# An antibody Fv against dynein light chain roadblock

A lysine on a strand of dynein light chain roadblock was the most distinctive residue of the target site, with a charged tip on a long hydrocarbon stem.

Target sequence: GTFPAEVEETLKRLQSQKGVQGIIVVNTEGIPIKSTMDNPTTTQYANLMHNFILKARSTVREIDPQNDLTFLRIRSKKNEIMVAPDKDYFLIVIQNPTE

Starting Fv: VH: QVQLVQSGAEVKKPGASVKVSCKAFGYTFTSGFIHWVRQAPGQGLEWVGWIVIKLGLIRYAQKFQGRVTMTRDTSISTAYMELSRLRSDDTAVYYCARDISKRTADYMDYWGQGTMVTVSS VL: DIQMTQSPSSVSASVGDRVTIACQASQSIGNYLNWYQQRPGKAPQLLIYKASTLHSGVPSRFSGSGSGTDFTLTINSLQPEDFATYYCQQISSTSYTFGGGTKLEIK

This is the structural model for those sequences.
């Protein structure tokens, strides 16, 4: 499959940002294929976020069938989890909430 | 069938840089990841880092942070590792290794033949 | 910063022997451990991943066990081609660390 140029540009920007704790690449089946974080943490985020992303995507499409999820952001007290879906992959970024 | 072919041996002076190439054959280069591992003469294996070929995402061992750059050119199925500000203890065989893990564990199933980099004054 | 300690550093054994090589992590790594074989003058080859899963094409005489901090690689019927150095590798942390290696010499 192809990987859009805007996703690569987003990765470069996020990789350079201060406060990024981790970046996880997950395939369409929810399996982590690469991560900047340790493996136990990677597996935990990938497993939990896979189900969440699928529900978010279906919600967007059910509200408007001509729409599609492009970005999901979850902010909590200790971090922010950002997800960018792609046709072949999901990109998960964990960062500090102030960055 | 799967093959990783690395560039030839290099002799460098301290302070210089070296760029080692790793050309992939026999599989879809963009579906895989490339690790770099080095081995000083008579010594064990030391992981340098990895690159996700499709995305360009990188991870370097802390020891090499600031001195190593990993890149790739997907049009010629080639990965690169550049190590700058070379010192004598960088003398080693540098290996590239493929990772196409379809599960949660990372492992290196096919390795290149190695590139000897000698750093001497 | 996970250190991997292999023991012994070398071992001599005869064809047909059962050989066990140990690998110890400085902290728990779950089952995030791989084993590699490196024959003299050659690149390493993957033997085992996830502590106990045999890589495709690896003879069944090889087996891996352990979890947490203590791991073993076992060769049940040593063959002449098993003369090599064996490395464990943790992949739990963000910096993948190899053990120091165990050189297996065939008598």
């Amino acid at each position: 499959g192809t990987f859009p140029a805007e996703v690569e540009e987003t990765l470069k920007r996020l990789q350079s940002q201060k406060g990024v704790q981790g970046i996880i690449v997950v395939n369409t089946e929810g399996i982590p294929i690469k991560s900047t974080m340790d493996n136990p943490t990677t597996t935990q985020y990938a497993n939990l976020m896979h189900n969440f992303i699928l529900k978010a995507r279906s919600t967007v499409r059910e509200i408007d069938p001509q729409n599609d999820l492009t970005f999901l952001r979850i902010r909590s007290k200790k971090n922010e989890i950002m997800v960018a879906p792609d046709k072949d992959y999901f990109l998960i970024v964990i960062q500090n909430p102030t960055e | 069938q799967v093959q990783l072919v690395q560039s030839g041996a290099e002799v460098k002076k301290p302070g210089a840089s070296v760029k080692v190439s790793c050309k992939a054959f026999g599989y879809t280069f963009t579906s895989g990841f490339i690790h770099w591992v080095r081995q000083a003469p008579g010594q064990g294996l030391e992981w340098v880092g990895w690159i996700v070929i499709k995305l360009g995402l990188i991870r370097y061992a802390q020891k090499f942070q600031g001195r190593v750059t990993m890149t790739r050119d997907t049009s010629i199925s080639t990965a690169y590792m550049e190590l700058s500000r070379l010192r004598s203890d960088d003398t080693a065989v540098y290996y590239c290794a493929r990772d196409i893990s379809k599960r949660t564990a990372d492992y290196m199933d096919y390795w290149g033949q190695g590139t000897m980099v000698t750093v001497s004054s | 910063d996970i250190q991997m300690t292999q023991s012994p550093s070398s071992v001599s054994a005869s064809v047909g022997d059962r050989v066990t090589i140990a690998c110890q992590a400085s902290q728990s790594i779950g089952n995030y451990l791989n084993w590699y074989q490196q024959r003299p003058g050659k690149a390493p080859q993957l033997l085992i991943y996830k502590a106990s899963t045999l890589h495709s094409g690896v003879p069944s005489r090889f087996s891996g066990s352990g979890s947490g901090t203590d791991f073993t690689l076992t060769i049940n019927s040593l063959q002449p081609e098993d003369f090599a150095t064996y490395y464990c590798q943790q992949i739990s942390s963000t910096s993948y660390t190899f053990g120091g290696g165990t050189k297996l010499e065939i008598k």

All structures and outcomes were computed rather than measured, with each change in binding reflecting how a structure prediction model judged the interface. Binder residues carry H: or L: for the heavy or light chain and are numbered sequentially along each, while target residues have no prefix. Each variant was built on and compared with the baseline, the best design up to that point.

## 1. Positions H:101, H:104 and H:106

Carrying S to Y at position H:101, T to R at H:104 and D to N at H:106, the Fv was predicted to bind worse than the start. These substitutions made CDR-H3 bulkier and more positive, but neither design was placed reliably enough for contacts to explain the result.

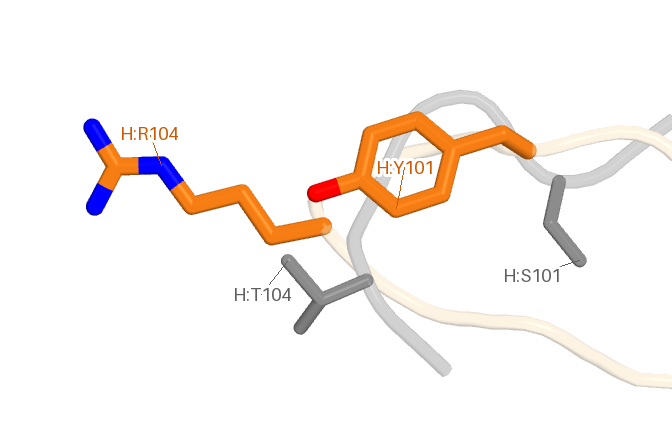
T to R at H:104 and S to Y at H:101, with the old binder laid onto the new pose, old side chains gray, new ones orange and no target residue (otherwise blue) near enough to draw. Each close-up shows one of several predicted models, with close polar atoms joined by dashes; the discussion ignores those that don't recur across predictions.

## 2. Positions H:99, H:102 and H:103

Changing D to E at position H:99, K to Y at H:102 and R to F at H:103 seemed to hurt predicted binding. Trading CDR-H3 charges for aromatic rings left the pose uncertain, and no single substitution could be blamed. The start remained the baseline.

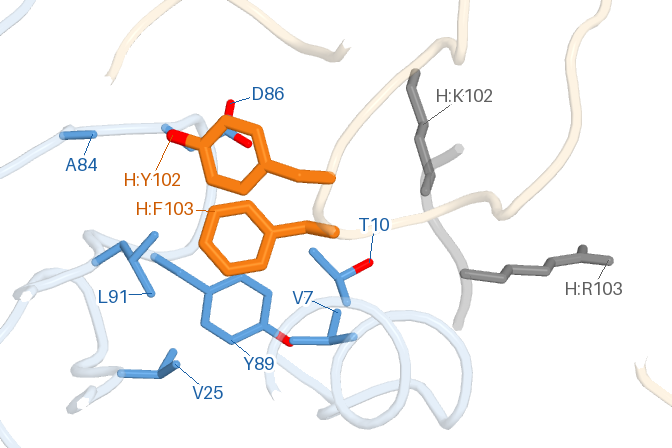
R to F at H:103 and K to Y at H:102 near target V25, D86 and Y89, with the old binder laid onto the new pose.

## 3. Position L:32

Against the target, Y to H at position L:32 made for a better predicted binder, which became the baseline. The Fv could now be placed on the target, yet the smaller CDR-L1 ring made no consistent contact, so the reason for the gain was unclear.

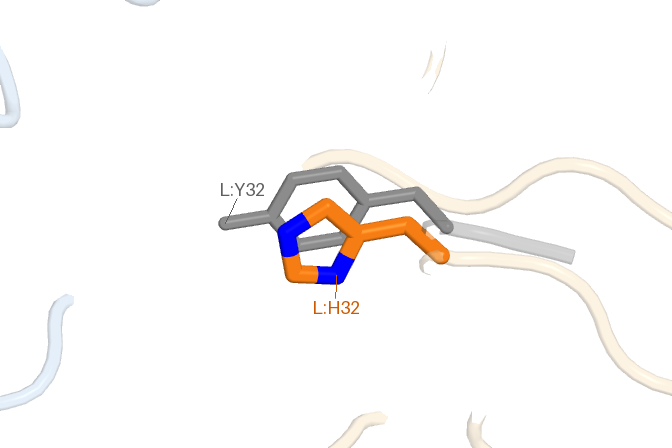
Y to H at L:32, with the old binder laid onto the new pose and no target residue close enough to show.

## 4. Position H:104

In the calculations, T to L at position H:104 appeared to compromise binding and was dropped. The CDR-H3 threonine had no stable partner on the target, and with leucine the pose became unreliable. No particular lost contact accounted for this.

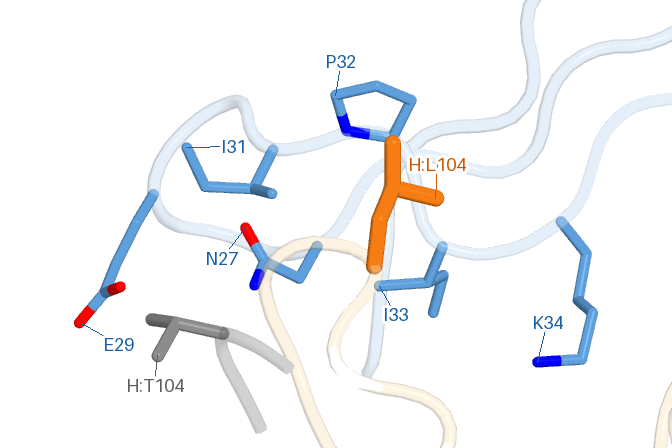
T to L at H:104, laid onto the earlier pose near target I31, P32, I33 and K34.

## 5. Position H:50

Our model suggested that W to N at position H:50 severely hindered recognition of the target. The CDR-H2 tryptophan had rested against K34, whereas the asparagine variant had no dependable pose. A small amide probably could not replace a broad ring against the lysine's stem, and tryptophan stayed.

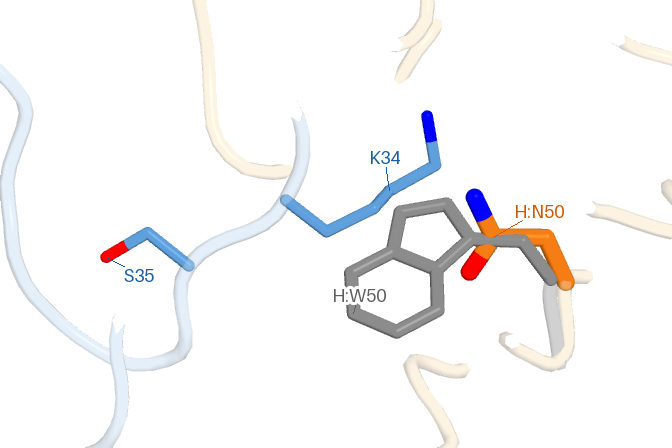
W to N at H:50, laid onto the earlier pose beside target K34 and S35.

## 6. Positions H:57, H:104 and L:93

When L to W at position H:57, T to N at H:104 and S to D at L:93 were applied, contact with the target was expected to weaken sharply. H:L57 had lain against L14, I23 and T36, while L:S93 had touched I33 and K34 and shared a backbone hydrogen bond with S35.

The variant could not be placed with confidence and was set aside. Tryptophan may have crowded the leucine's patch, but its effect was not isolated.

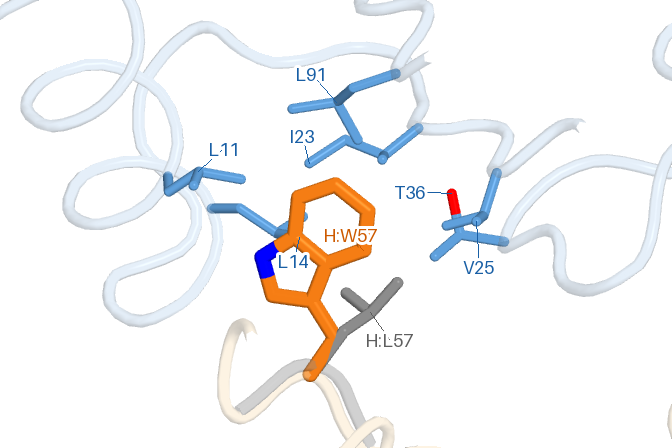
L to W at H:57, laid onto the earlier pose among target L14, I23 and T36.

## 7. Positions H:33, H:52 and L:32

Carrying F to S at position H:33, V to L at H:52 and H back to Y at L:32, the Fv was predicted to bind better than the baseline. In CDR-H1, serine only grazed K34, where phenylalanine had covered I33 and K34. In CDR-H2, the longer leucine kept K34 and reached the nonpolar V25. The restored tyrosine met N39 and hydrogen-bonded to T43.

The pose also shifted. H:H35 gained a hydrogen bond to K34, H:L55 reached V25, and the H:K54 salt bridge moved from D86 to D88, while H:L57 left L14 and L:S93 left K34. All three substitutions were carried forward, with credit belonging to the set.

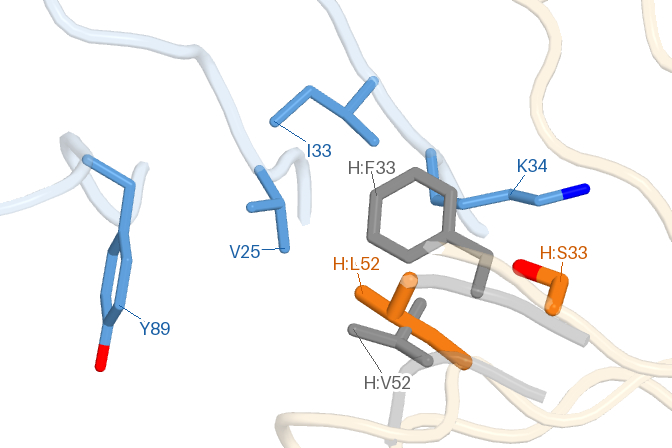
V to L at H:52 and F to S at H:33, with target V25, I33, K34 and Y89.

## 8. Positions H:104, L:32 and L:94

Changing T to Y at position H:104, Y to L at L:32 and T to I at L:94 seemed to hurt modelled binding. H:Y104 added packing against S35 and T42 but lacked threonine's hydrogen bonds with P32 and N39. L:L32 could not bond to T43, while L:I94 extended from M37 to D38.

Elsewhere, H:H35 lost its bond to K34, and H:R103 its contacts with I31 and P32. Extra packing perhaps failed to repay the lost hydrogen bonds, and none of the substitutions was kept.

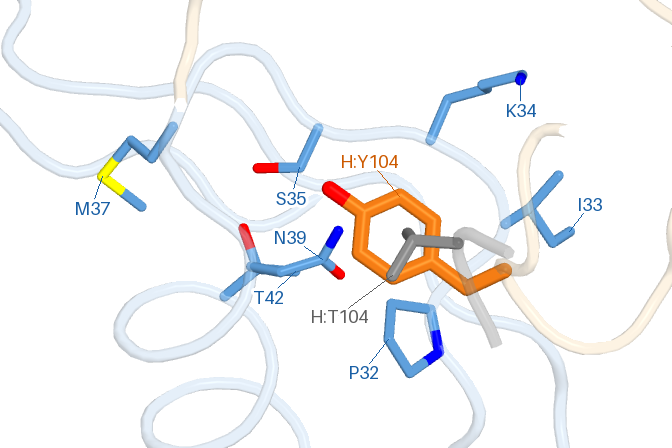
T to Y at H:104, with target P32, K34, S35, N39 and T42.

## 9. Position L:92

Against the target, S to R at position L:92 made for an essentially unchanged binder in the prediction. This CDR-L3 residue bonded to N39 backbone to backbone, which plausibly made its side chain secondary. Arginine added contact with P40, L:Y32 lost its bond to T43, and serine was retained.

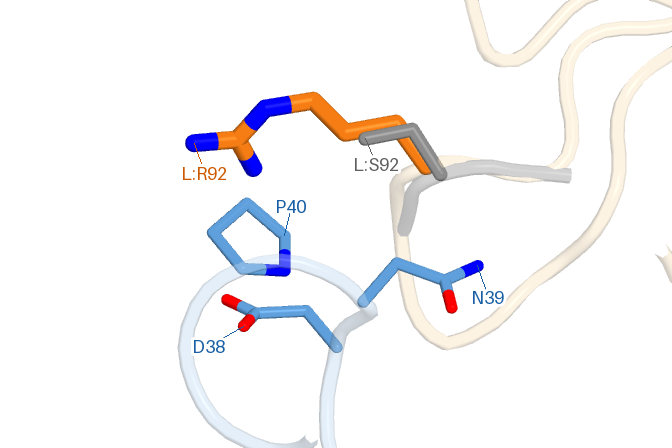
S to R at L:92, with target D38, N39 and P40.

## 10. Position H:33

As computed, S to D at position H:33 appeared to compromise binding. Aspartate turned a glancing contact with K34 into packing and a salt bridge, but H:H35 lost its bond to that lysine, H:L52 left V25 and L:Y32 lost its bond to T43. The new charge pair may have cost more in displaced neighbors than it supplied, so serine stayed.

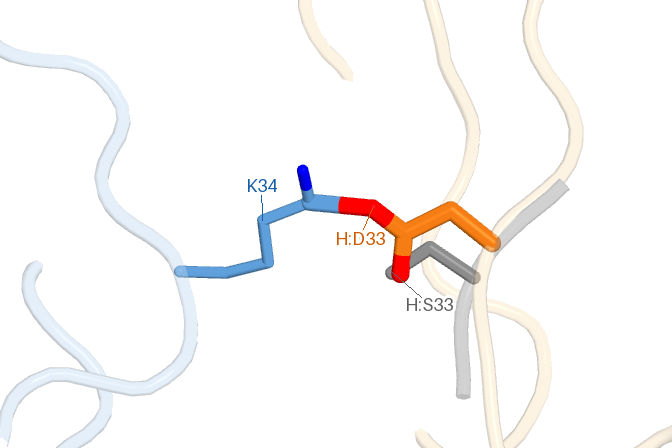
S to D at H:33, beside target K34.

## 11. Position H:52

Our model suggested that L to T at position H:52 greatly hindered recognition. Threonine still met K34 but no longer reached V25. Also lost were the H:H35 bond to K34, the H:K54 salt bridge with D88 and the packing of H:I58 against Q15. Leucine was kept, its nonpolar reach apparently helping to seat CDR-H2.

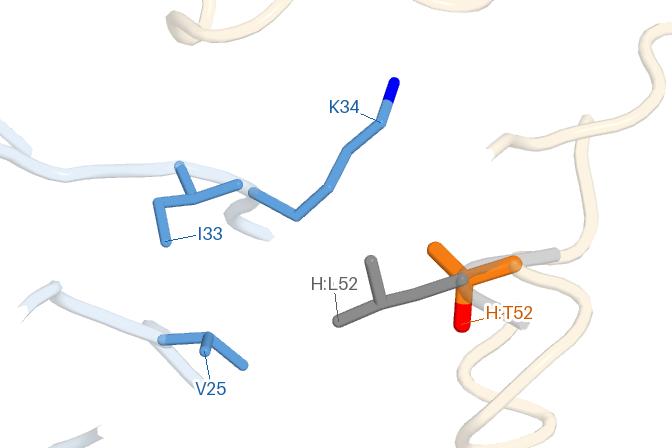
L to T at H:52, with target V25, I33 and K34.

## 12. Position H:57

When L to R at position H:57 was applied, contact with the target was expected to weaken drastically. Leucine had nestled against Q15, I23 and T36, and arginine left no trustworthy pose. A long, charged side chain probably suited the surface around I23 poorly. The baseline stood.

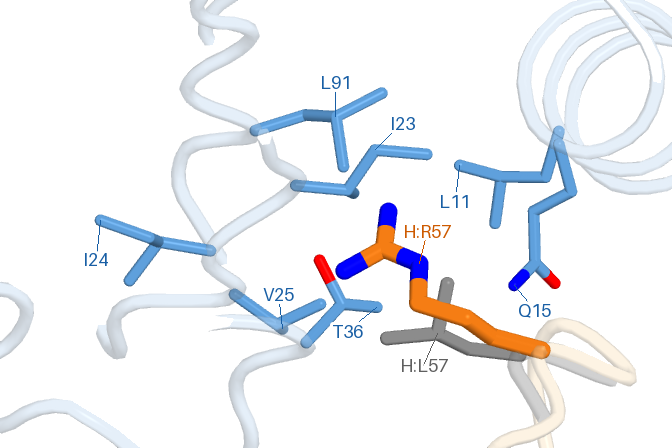
L to R at H:57, laid onto the earlier pose among target Q15, I23 and T36.

## 13. Position H:104

Carrying T to L at position H:104, the Fv was predicted to bind better and became the baseline. Threonine had touched P32 and K34 and hydrogen-bonded with P32 and N39. Leucine lay against P32, N39 and T42 and bonded to N39 through its backbone.

The same substitution had fared worse in variant 4. The shifted pose of variant 7 had brought this position into steady contact, probably giving leucine a surface to cover.

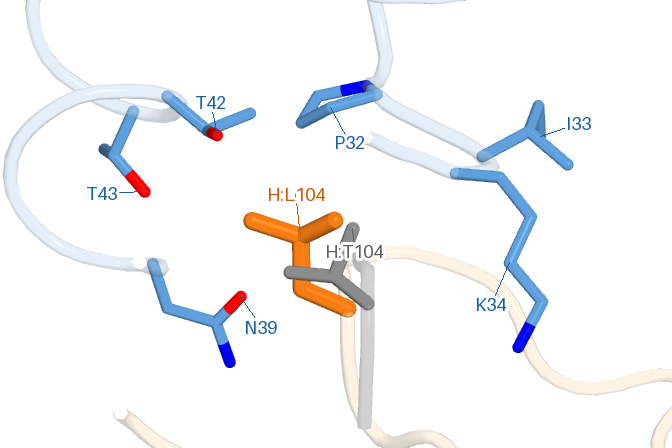
T to L at H:104, with target P32, K34, N39 and T42.

## 14. Position H:103

The R to D change at position H:103 seemed to help predicted binding and was carried forward. Arginine had leaned on I31 and shared a backbone hydrogen bond with P32, whereas aspartate only brushed I31, P32 and I33. The bonds from H:L104 to N39 and from L:Y32 to T43 also disappeared. These contacts did not explain the gain, though smaller size or reversed charge may have mattered.

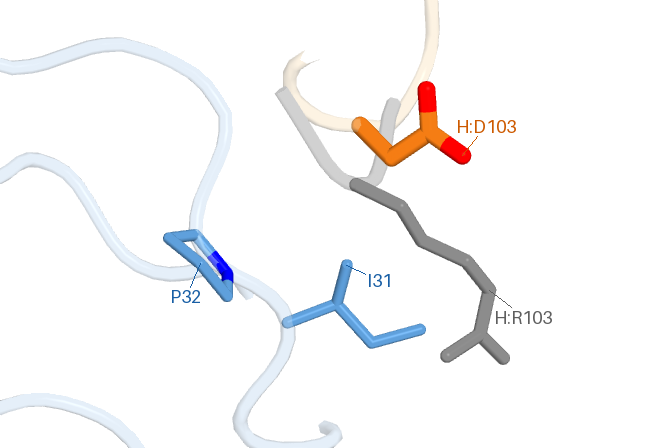
R to D at H:103, with target I31 and P32.

## 15. Position H:57

Against the target, L to S at position H:57 made for a far worse predicted binder. Serine gave up Q15 and T36 and scarcely reached I23, while H:L55 came away from L11 and V25. H:K54 switched from D88 to D86, H:S33 bonded to K34 and H:W50 met T36. Those new contacts apparently could not replace the hydrophobic packing, and leucine stayed.

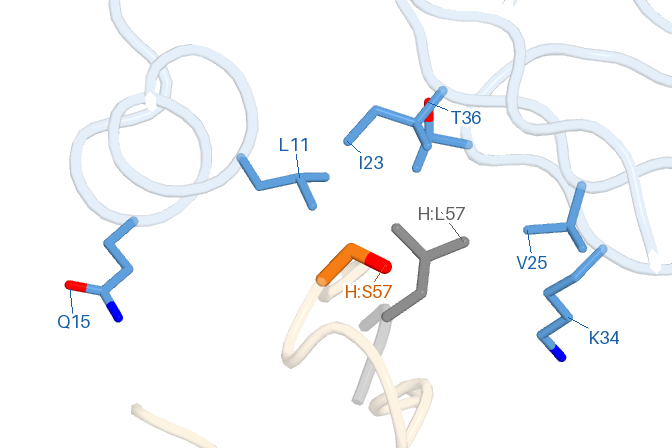
L to S at H:57, with target L11, Q15, I23, V25 and T36.

## 16. Position L:92

In the calculations, S to D at position L:92 appeared to be neutral and was not adopted. The backbone bond with N39 persisted, aspartate touched P40, and H:L104 picked up K34. With opposite charges now both tolerated, the backbone seemed to be this position's main contribution.

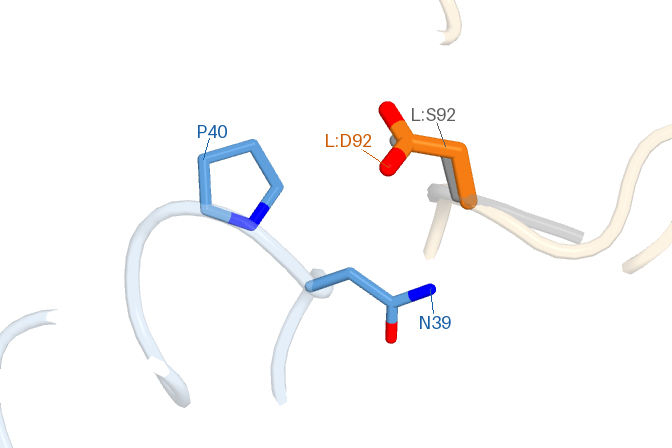
S to D at L:92, with target N39 and P40.

## 17. Position H:103

Our model suggested that D to Y at position H:103 strongly hindered recognition. Tyrosine settled against I31 in place of aspartate's faint contacts with I31, P32 and I33, and L:T94 lost D38. Such modest changes did not explain so large a drop, although a preference for a small or acidic residue would fit variants 2 and 14 too. Aspartate was retained.

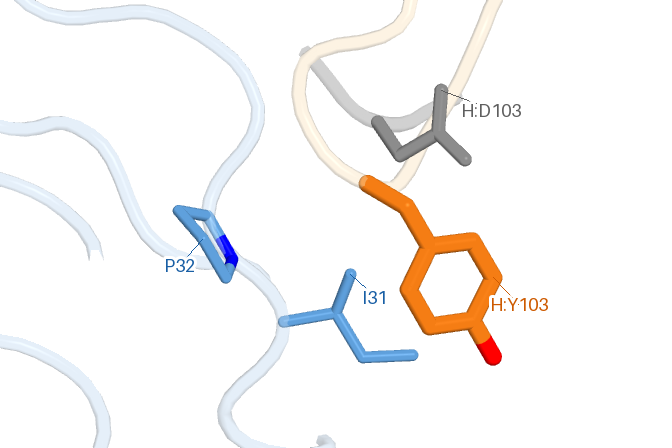
D to Y at H:103, with target I31 and P32.

## The best design and what the target wants

Variant 14 was the best overall, with a confidently modelled interface and far better predicted binding than the start. It carried F to S at H:33, V to L at H:52, R to D at H:103 and T to L at H:104, while L:32 had returned to tyrosine.

Final Fv: VH: QVQLVQSGAEVKKPGASVKVSCKAFGYTFTSGSIHWVRQAPGQGLEWVGWILIKLGLIRYAQKFQGRVTMTRDTSISTAYMELSRLRSDDTAVYYCARDISKDLADYMDYWGQGTMVTVSS VL: DIQMTQSPSSVSASVGDRVTIACQASQSIGNYLNWYQQRPGKAPQLLIYKASTLHSGVPSRFSGSGSGTDFTLTINSLQPEDFATYYCQQISSTSYTFGGGTKLEIK

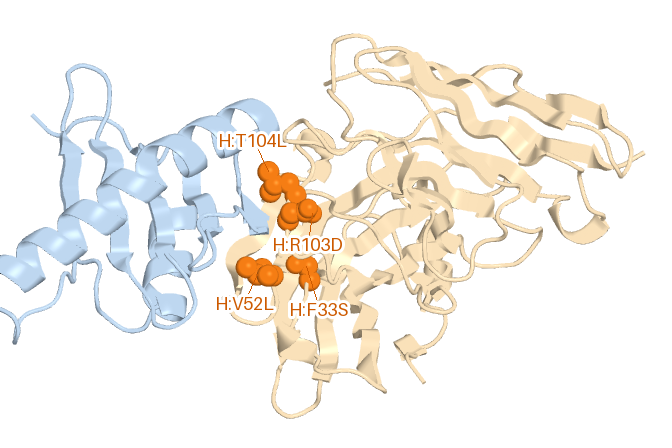
The whole final complex, with the target pale blue, the binder pale orange and side chains that differ from the start as orange spheres.

The predictions favored surrounding K34 with a broad aromatic at H:50 and salt bridges from H:D99 and H:D106, although neither acid was changed alone. At H:33 they preferred a small, neutral serine to a further acid.

On the nonpolar surface of L11, I23 and V25, they favored the CDR-H2 leucines at H:52, H:55 and H:57. Around these, the best design paired H:K54 with D88 and framework H:R72 with E8, and H:R59 bonded to the backbone of S35 and M37. These charged residues and H:L55 were never varied.

In CDR-H3, the predictions favored aspartate at H:103 and, once the pose brought it against P32 and N39, leucine at H:104. The light chain held N39 through L:Y32 and the backbones of L:I91 and L:S92, with L:92 accepting either charge. The predictions weighed most heavily against small polar residues at H:50, H:52 or H:57, arginine at H:57 and tyrosine at H:103.